Target, a DUF5050 domain-containing protein from Biomphalaria glabrata: MLFYTDYGLNVIASVNLDGSHFQNVISSGLDSPRGLTLNPKTRTIFWTDWGQNPRIESASYDGTNRQVLISTDIRWPNSIAIDLDNNRLYYVDGTLGKIESSDLSGNDRQILFRDNGAHFYGIDVFGGYIYYTDWARR

Starting design, a 68-residue minibinder: DKLEEAKKMAEKIFRENNVGAVQVAVDDDDEELQEELIAFRLKLANSAKNKSKLVDPDVYIYKIPKKR

Computed backbone of the complex, before any changes:
């Protein structure tokens, strides 16, 4: 099963690897959905929206239990990743030039580092390391 | 084999839609698989910004500090 954000249709969709069982999981209240990560153990999706109300949200795989987790001190959340070993979210902000983490409820926010000249875009996490891309330093 | 199937489907979705991100819902702890998925996901994210061609981006690495 795959999940994806579509910023043209403003949905979050799911589909099986063979193209069967397509669903719109979230189909309202999205401005510009971009980053997406999953917790397969709890069947939870997390996504970023960098539209008019920049935020990070979560919901169950079926679109229920939808919550806004982060809506302050956030401007351009391009990407988000999850560390399943430590139950932390990691996300970048391309305008504020920071990489930040939180718990899975959006609490206990911590800035890992800032780089005012950066334009952070992609992020991933595994094995105690953050992997990220920076459009300013291509 | 499932990794390649997932990659092919993700690339198809990326080509056919206005995709910000694609994620595979698997509970797999294989370290080699995770490294391959990391590179693939960062490639898609980098390409999605301007719908540019799929090009391997420069990846930067940061060690997460341990708390005591």
């Amino acid at each position: 099963m795959l999940f994806y954000t579509d910023y043209g249709l403003n949905v979050i969709a799911s589909v099986n690897l063979d193209g069967s069982h397509f669903q719109n999981v979230i189909s309202s209240g999205l401005d510009s959905p971009r980053g997406l990560t999953l917790n397969p153990k709890t069947r939870t999706i997390f996504w970023t929206d960098w539209g008019q109300n920049p935020r990070i949200e979560s919901a169950s795989y079926d679109g229920t239990n939808r919550q806004v987790l982060i809506s302050t001190d956030i401007r351009w959340p391009n990407s988000i990743a999850i560390d399943l070993d430590n139950n932390r979210l990691y996300y970048v902000d391309g305008t504020l030039g920071k990489i930040e983490s939180s718990d899975l409820s959006g609490n206990d926010r911590q800035i890992l580092f800032r780089d005012n000249g950066a334009h952070f875009y992609g992020i991933d996490v595994f094995g105690g390391y953050i992997y990220y891309t920076d459009w300013a330093r291509r | 084999d499932k990794l390649e199937e997932a990659k092919k489907m993700a690339e198809k979705i990326f080509r056919e839609n206005n995709v910000g991100a694609v994620q595979v819902a698997v509970d797999d702890d294989d370290e080699e698989l995770q490294e391959e998925l990391i590179a693939f996901r960062l490639k898609l994210a980098n390409s999605a910004k301007n719908k540019s061609k799929l090009v391997d981006p420069d990846v930067y690495i940061y060690k997460i500090p341990k708390k005591r």

The starting binder paired its first strand with the target's backbone around F3 and T5, and its second with the backbone at I130 and Y132. Its first helix lay against target L2, Y4 and L17, while its second crossed target Y121 to F126 and reached W135. All structures and effects on binding described here came from a prediction model, with nothing measured in a laboratory.

Round 1 made the change A48S in the binder's second helix, where alanine grazed target Y7, R34 and Y121. The predicted effect on target engagement was neutral, and the starting design remained the current lead. Serine formed hydrogen bonds to target R34 and Y121, but neighbouring binder K49 lost its own, so the gains and losses may have cancelled.

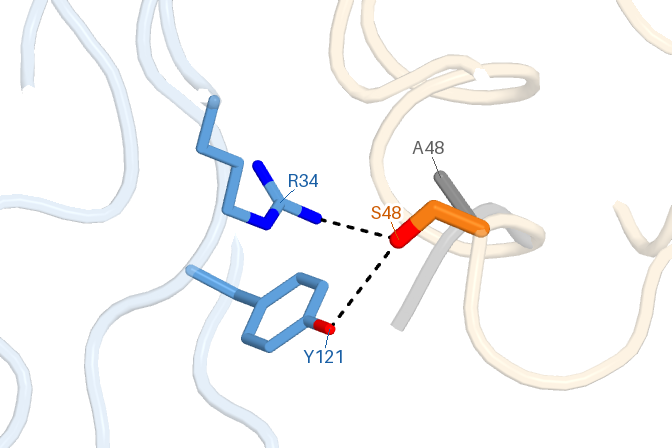
A48S beside target R34 and Y121, with the old side chain in gray, the new one in orange and target residues in blue. Dashes in these pictures mark polar contacts in a single prediction; the discussion ignores those that don't recur across predictions.

Round 2 tried K49H. This loop lysine hydrogen-bonded to target H119 and Y121 and rested against Y121 and W135. If tested, the variant was expected to come out level with the current lead, and it was not kept. Histidine lay against all three rings without the hydrogen bonds, suggesting that those bonds were replaceable.

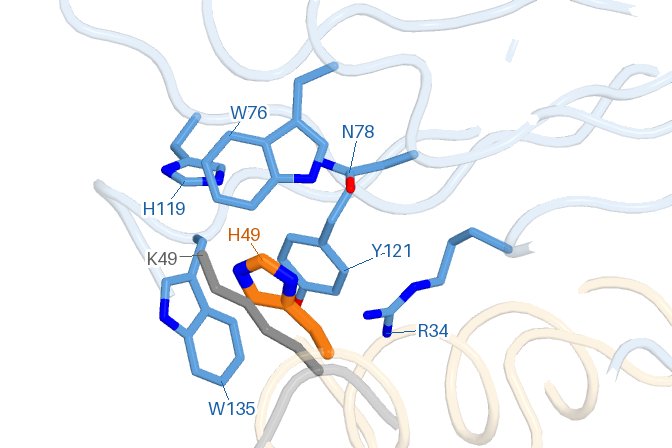
K49H among target R34, H119, Y121 and W135.

Round 3 introduced I61L in the second strand, where isoleucine sat against target Y129 and Y131. In a word, the prediction was neutral, so the lead stood. Leucine touched the same tyrosines, which apparently accepted either branching pattern.

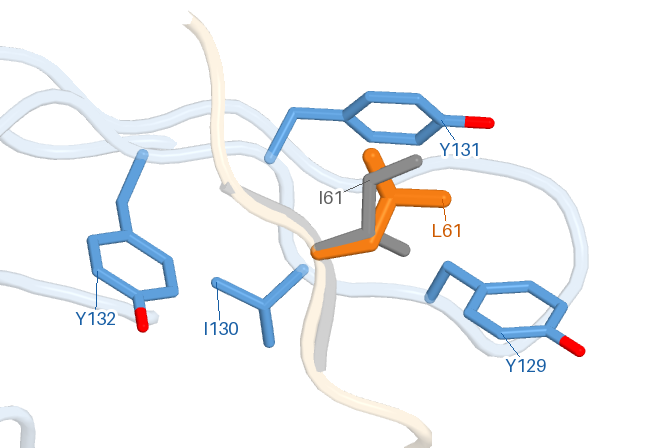
I61L next to target Y129, I130, Y131 and Y132.

Round 4 tested E31W in the second helix, where glutamate leaned on target F126. Modelled engagement was comparable to that of the current lead, which stayed. Tryptophan also met F126 but found no further partner, so its extra surface probably had little to bury against.

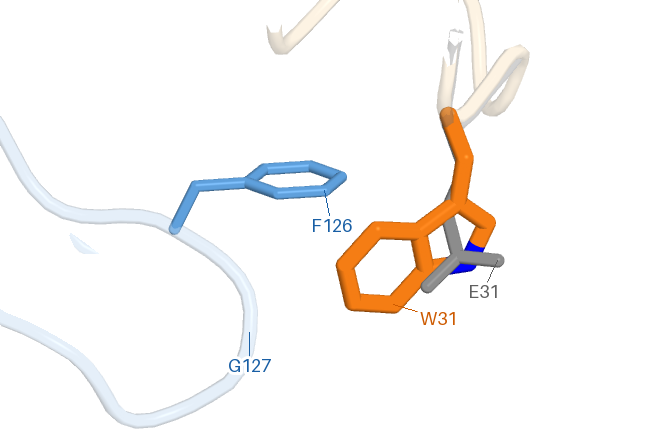
E31W near target F126 and G127.

Round 5 combined M9L+K49G+Y62K. Binder M9, in the first helix, touched target L2, L17 and D18, and K49 contacted target H119, Y121 and W135. Y62, in the second strand, lay on target L112, F113 and I130 and hydrogen-bonded to the L112 and I130 backbone. The variant was predicted to finish level with the current lead and was set aside. L9 kept target L2 and L17, while G49 only brushed Y7. K62 took up the target Y132 and R137 contacts that binder Y60 had made, suggesting that the strand had shifted. A neutral total could have hidden opposing effects.

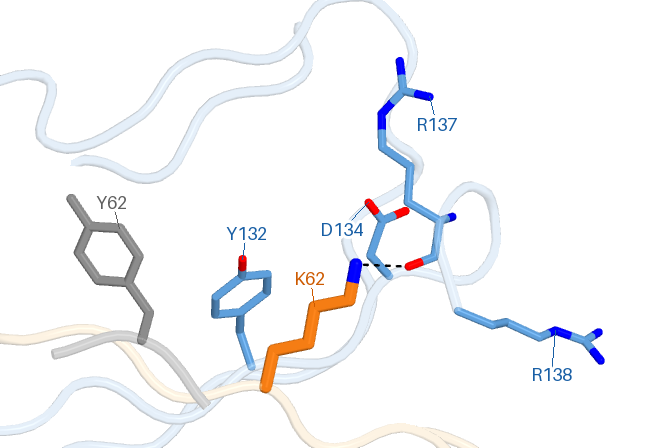
Y62K near target Y132, D134, R137 and R138, with the old binder laid onto the new pose.

Round 6 brought together V24I+A45L+I64L. V24, in the first strand, touched target L2, and A45, in the second helix, touched target Y121. Loop residue I64 paired with the target backbone at G128 and lay against Y90, Y129 and I130. The computed verdict was better, and this became the current lead. I24 stayed on target L2, L45 reached G122, I123, Y131 and T133, and L64 traded Y129 for L112. Fuller hydrophobic packing was a plausible cause, though no single change could be credited.

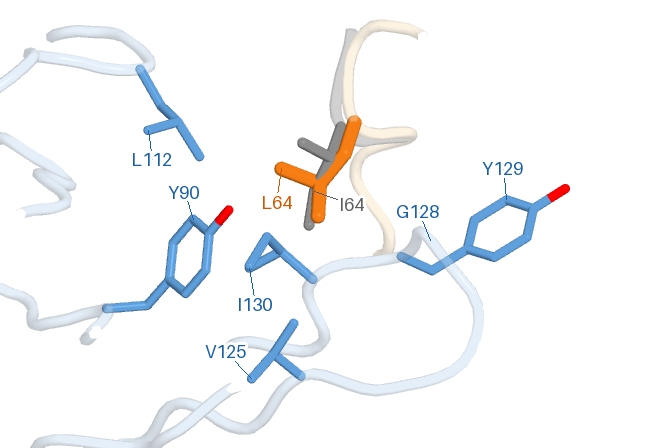
I64L among target Y90, L112, G128, Y129 and I130.

Round 7 paired R41F+V55S. R41, in the second helix, formed a salt bridge with target D124, while loop residue V55 skimmed target R138. Predicted engagement fell far below that of the current lead, and the pair was rejected. The model could not place the variant reliably, so its contacts were unknown. Replacing an aspartate's charged partner with a nonpolar ring seemed the likelier problem, but V55S was never tested separately.

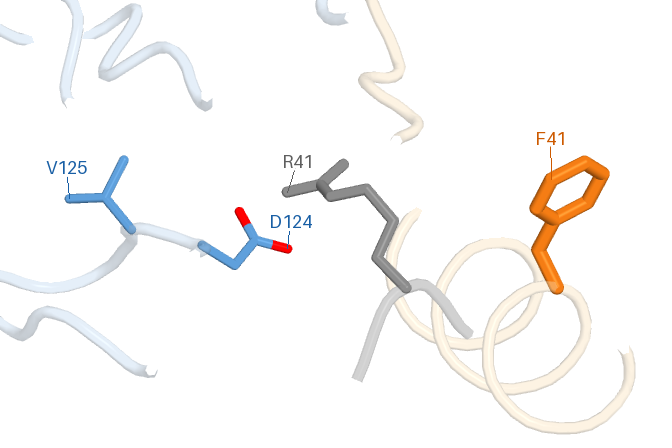
R41F near target D124 and V125, with the variant laid onto the earlier design's pose.

Round 8 applied G20S+L45A+K63R. G20, in the first strand, made backbone hydrogen bonds with target T5. L45 covered target G122, I123, Y131 and T133, and K63, in the second strand, rested on target Y129. The variant was expected to come out behind the current lead and was dropped. R63 kept the Y129 contact, but A45 merely grazed target Y121. S20 pressed against target R34, and binder A21 lost its backbone bond to that residue. Either the lost leucine packing or crowding of the first strand could have been responsible.

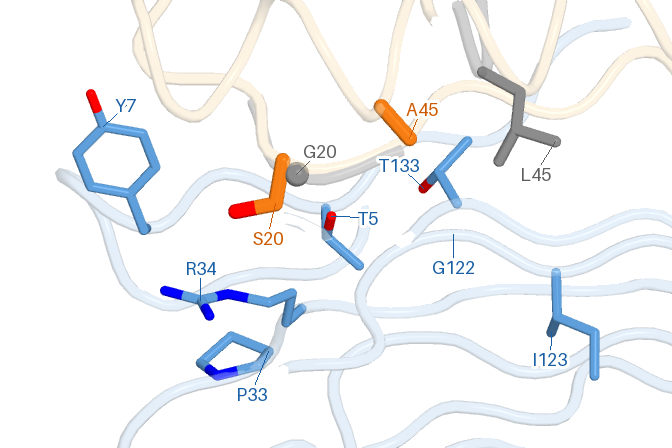
G20S and L45A with target T5, R34, G122, I123 and T133.

Round 9 tested M9L alone. In the current lead, this methionine touched only target L2. Summed up in a word, the prediction was better, and M9L was carried forward. Leucine reached both target L2 and L17, and binder I13 and V22 also settled onto L2, although A10 and I24 lost it. A branched, less flexible side chain probably fitted this hydrophobic patch more snugly.

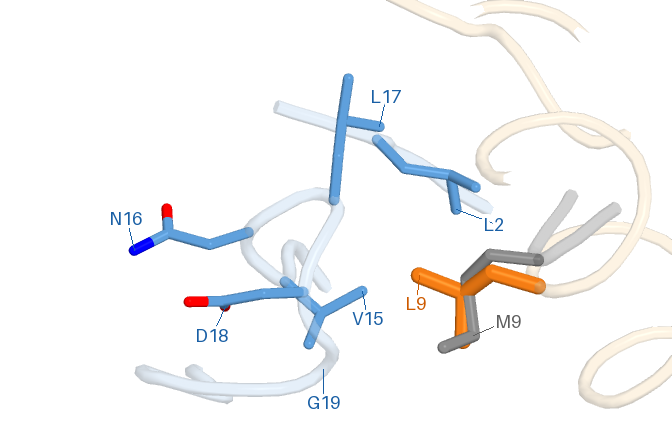
M9L beside target L2, V15, L17 and G19.

Round 10 combined L9E+A25G+V26A. L9 lay on target L2 and L17. In the loop after the first strand, A25 touched target M1 and paired with its backbone, while V26 brushed target P40. Modelled engagement was greatly reduced relative to the current lead, which was retained. E9 still met target L2 and L17 and added G19, G25 kept only the backbone bond, and A26 had no lasting contact. Binder D27 also lost a salt bridge to target K41. A carboxylate against leucines was probably costly, though a loosened loop may have contributed.

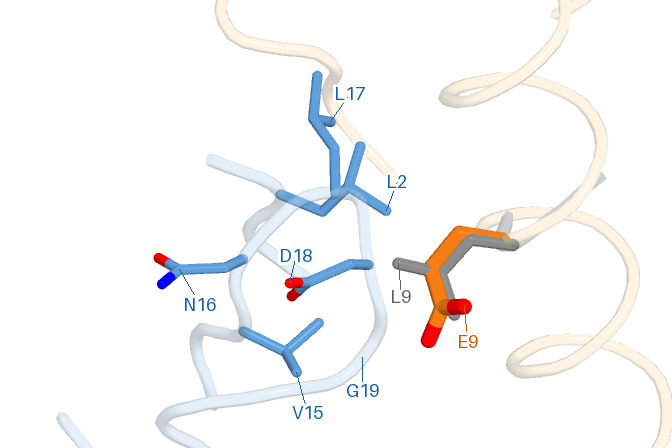
L9E beside target L2, L17, D18 and G19.

Round 11 made the change N46E in the second helix, where asparagine by now made only glancing contact with target W135. If tested, it was expected to come out ahead, so it became the current lead. Glutamate both lay against W135 and hydrogen-bonded to it, probably because the longer side chain brought an acceptor within better reach of the indole.

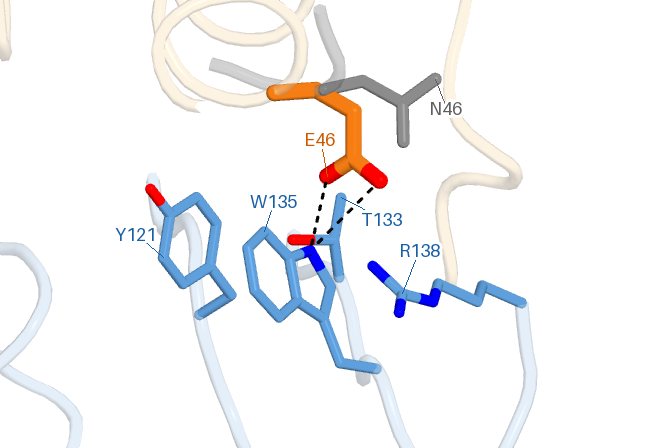
N46E with target Y121, T133, W135 and R138.

Round 12 paired A48S+K67S. A48 now made a backbone hydrogen bond to target Y7, and K67, near the binder's C terminus, grazed target N86. The one-word prediction was better, and both changes were kept. S48 retained the Y7 bond, S67 had no consistent partner, and binder D27 gained contact with target K41. These small differences did not explain the gain. A48S alone had been neutral in round 1, but on a different background, so the credit could not be assigned.

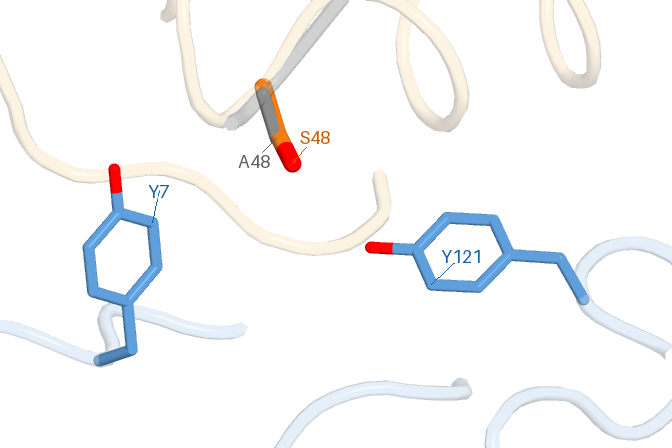
A48S near target Y7 and Y121.

Round 13 tried N17S in the loop before the first strand, where asparagine lightly touched target Y4 and D6. Predicted engagement was reduced relative to the current lead, and N17 stayed. Serine made the same faint contacts, and binder D27 lost its packing against target K41. The contacts offered no clear cause, though asparagine may have helped shape the loop.

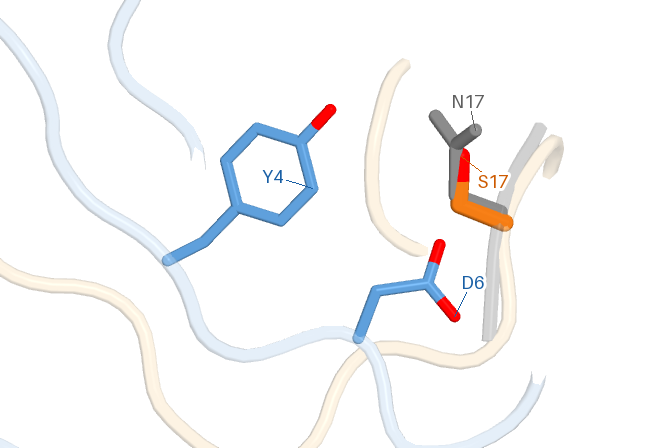
N17S next to target Y4 and D6.

Round 14 introduced S52D at a loop position with no stable contact to the target. The variant was expected to come out level with the current lead and was not adopted. Aspartate found no partner either, as would suit a position away from the interface.

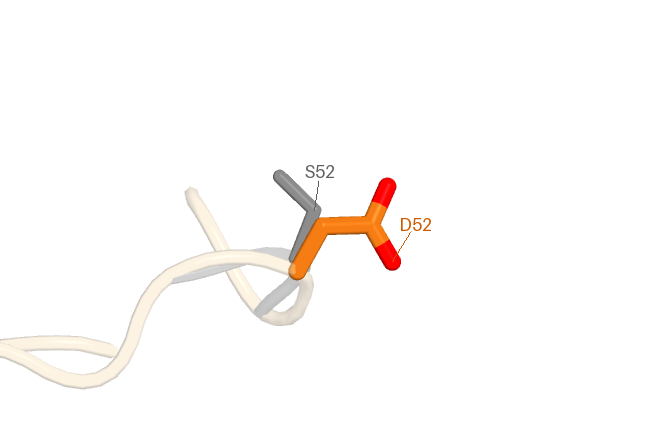
S52D, with no target residue close enough to be drawn.

Round 15 tested A21S in the first strand. Alanine made backbone hydrogen bonds with target T5 and R34 and nestled against G35 and L36. The computed verdict was worse, so the lead stood. Serine kept all of this and added a hydrogen bond to the R34 backbone. That bond may not have repaid the cost of stripping water from a hydroxyl in a snug spot.

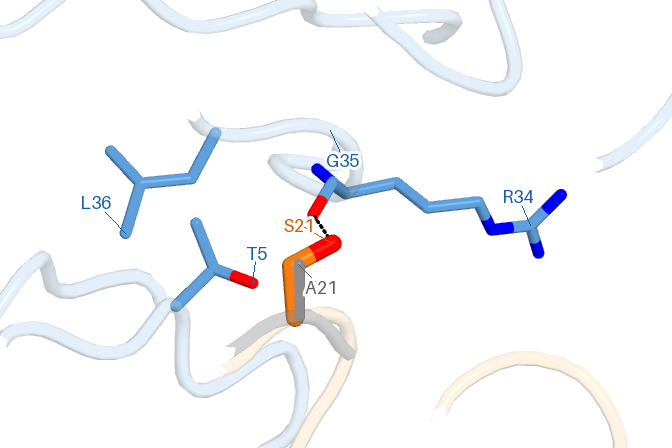
A21S among target T5, R34, G35 and L36.

Round 16 combined N17S+A21S+Y62K. N17 skimmed target Y4 and D6, A21 sat among target T5, R34, G35 and L36, and Y62 lay on target L112 and F113 while pairing with I130. Modelled engagement was lower than for the current lead, and the set was discarded. S17 grazed only D6, and S21 lost L36 and its backbone pairing with R34, though it still hydrogen-bonded there. K62 held F113 and I130 but not L112. Both serines had been unfavourable alone, so the lysine was not necessarily to blame.

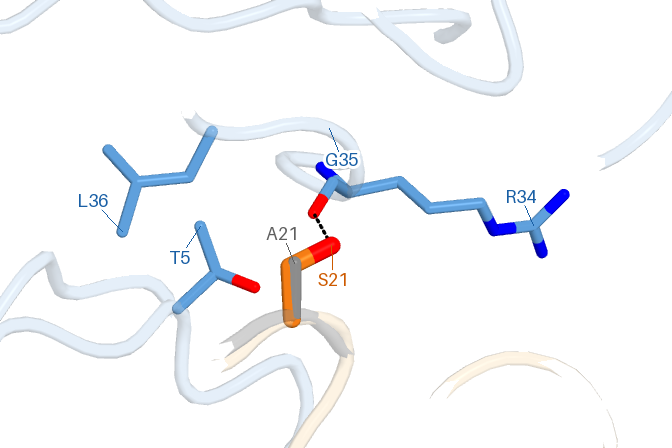
A21S with target T5, R34, G35 and L36.

Round 17 applied K49G+S52D+Y62K. K49 now sat near the like charge of target R34, S52 had no regular partner, and Y62 contacted target L112, F113 and I130. The variant was predicted to fall behind the current lead and was not kept. G49 made a backbone hydrogen bond to target Y7, and D52 remained unengaged. K62 moved to target Y132 and R137, as in round 5. Any relief of charge repulsion may have been outweighed by the lost aromatic packing, although similar changes had been tolerated in that earlier combination.

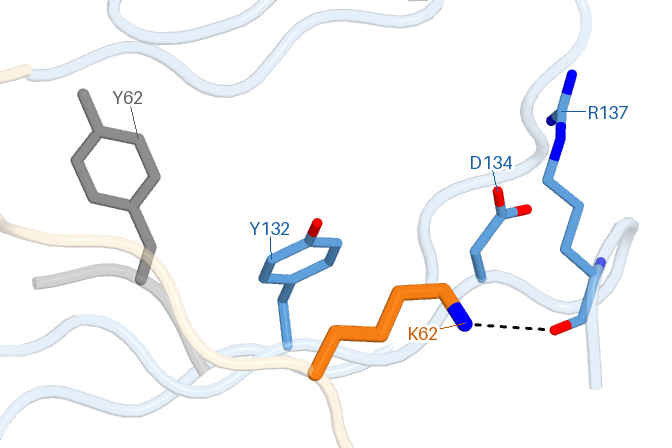
Y62K near target Y132, D134 and R137, with the old binder laid onto the new pose.

The best design came from round 12 and carried M9L+V24I+A45L+N46E+A48S+I64L+K67S. It was predicted to be far better than the start, with a confidently modelled interface.

Final design: DKLEEAKKLAEKIFRENNVGAVQIAVDDDDEELQEELIAFRLKLLESSKNKSKLVDPDVYIYKLPKSR

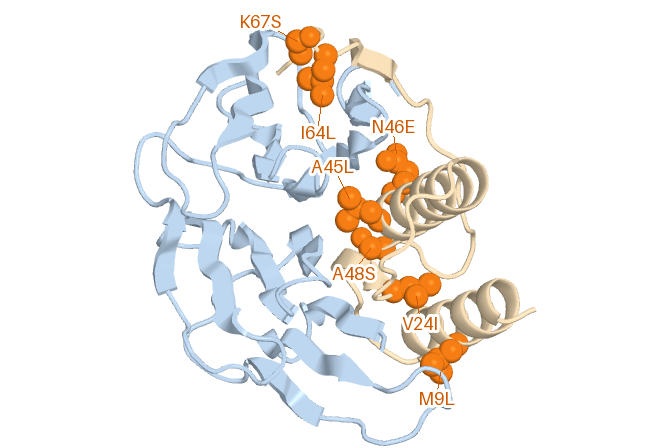
The whole final complex, with the target in pale blue, the binder in pale orange and side chains that differ from the start as orange spheres.

Overall, the predictions favoured a binder that paired its backbone with the target at M1, F3, T5 and Y7 on one side and G128, I130 and Y132 on the other. Hydrophobic side chains at binder positions 9, 13, 22 and 24 covered the patch around target L2, with leucine preferred to methionine at 9. Alanine beat serine at 21, and asparagine beat serine at 17. In the second helix, the favoured design had R41 against target D124, L42 on G122 and I123, and L45 on Y121. Glutamate at 46 helped on its own, and in the final model it engaged both target W135 and R138. Binder Y62 and L64 covered the nonpolar surface around target L112.

The predictions were indifferent to the single changes at binder positions 31, 49, 52 and 61. Their strongest warnings concerned an acid at 9 and the loss of arginine at 41, with milder ones for serine at 20, alanine at 45 and lysine at 62, although all of these rested on combined changes.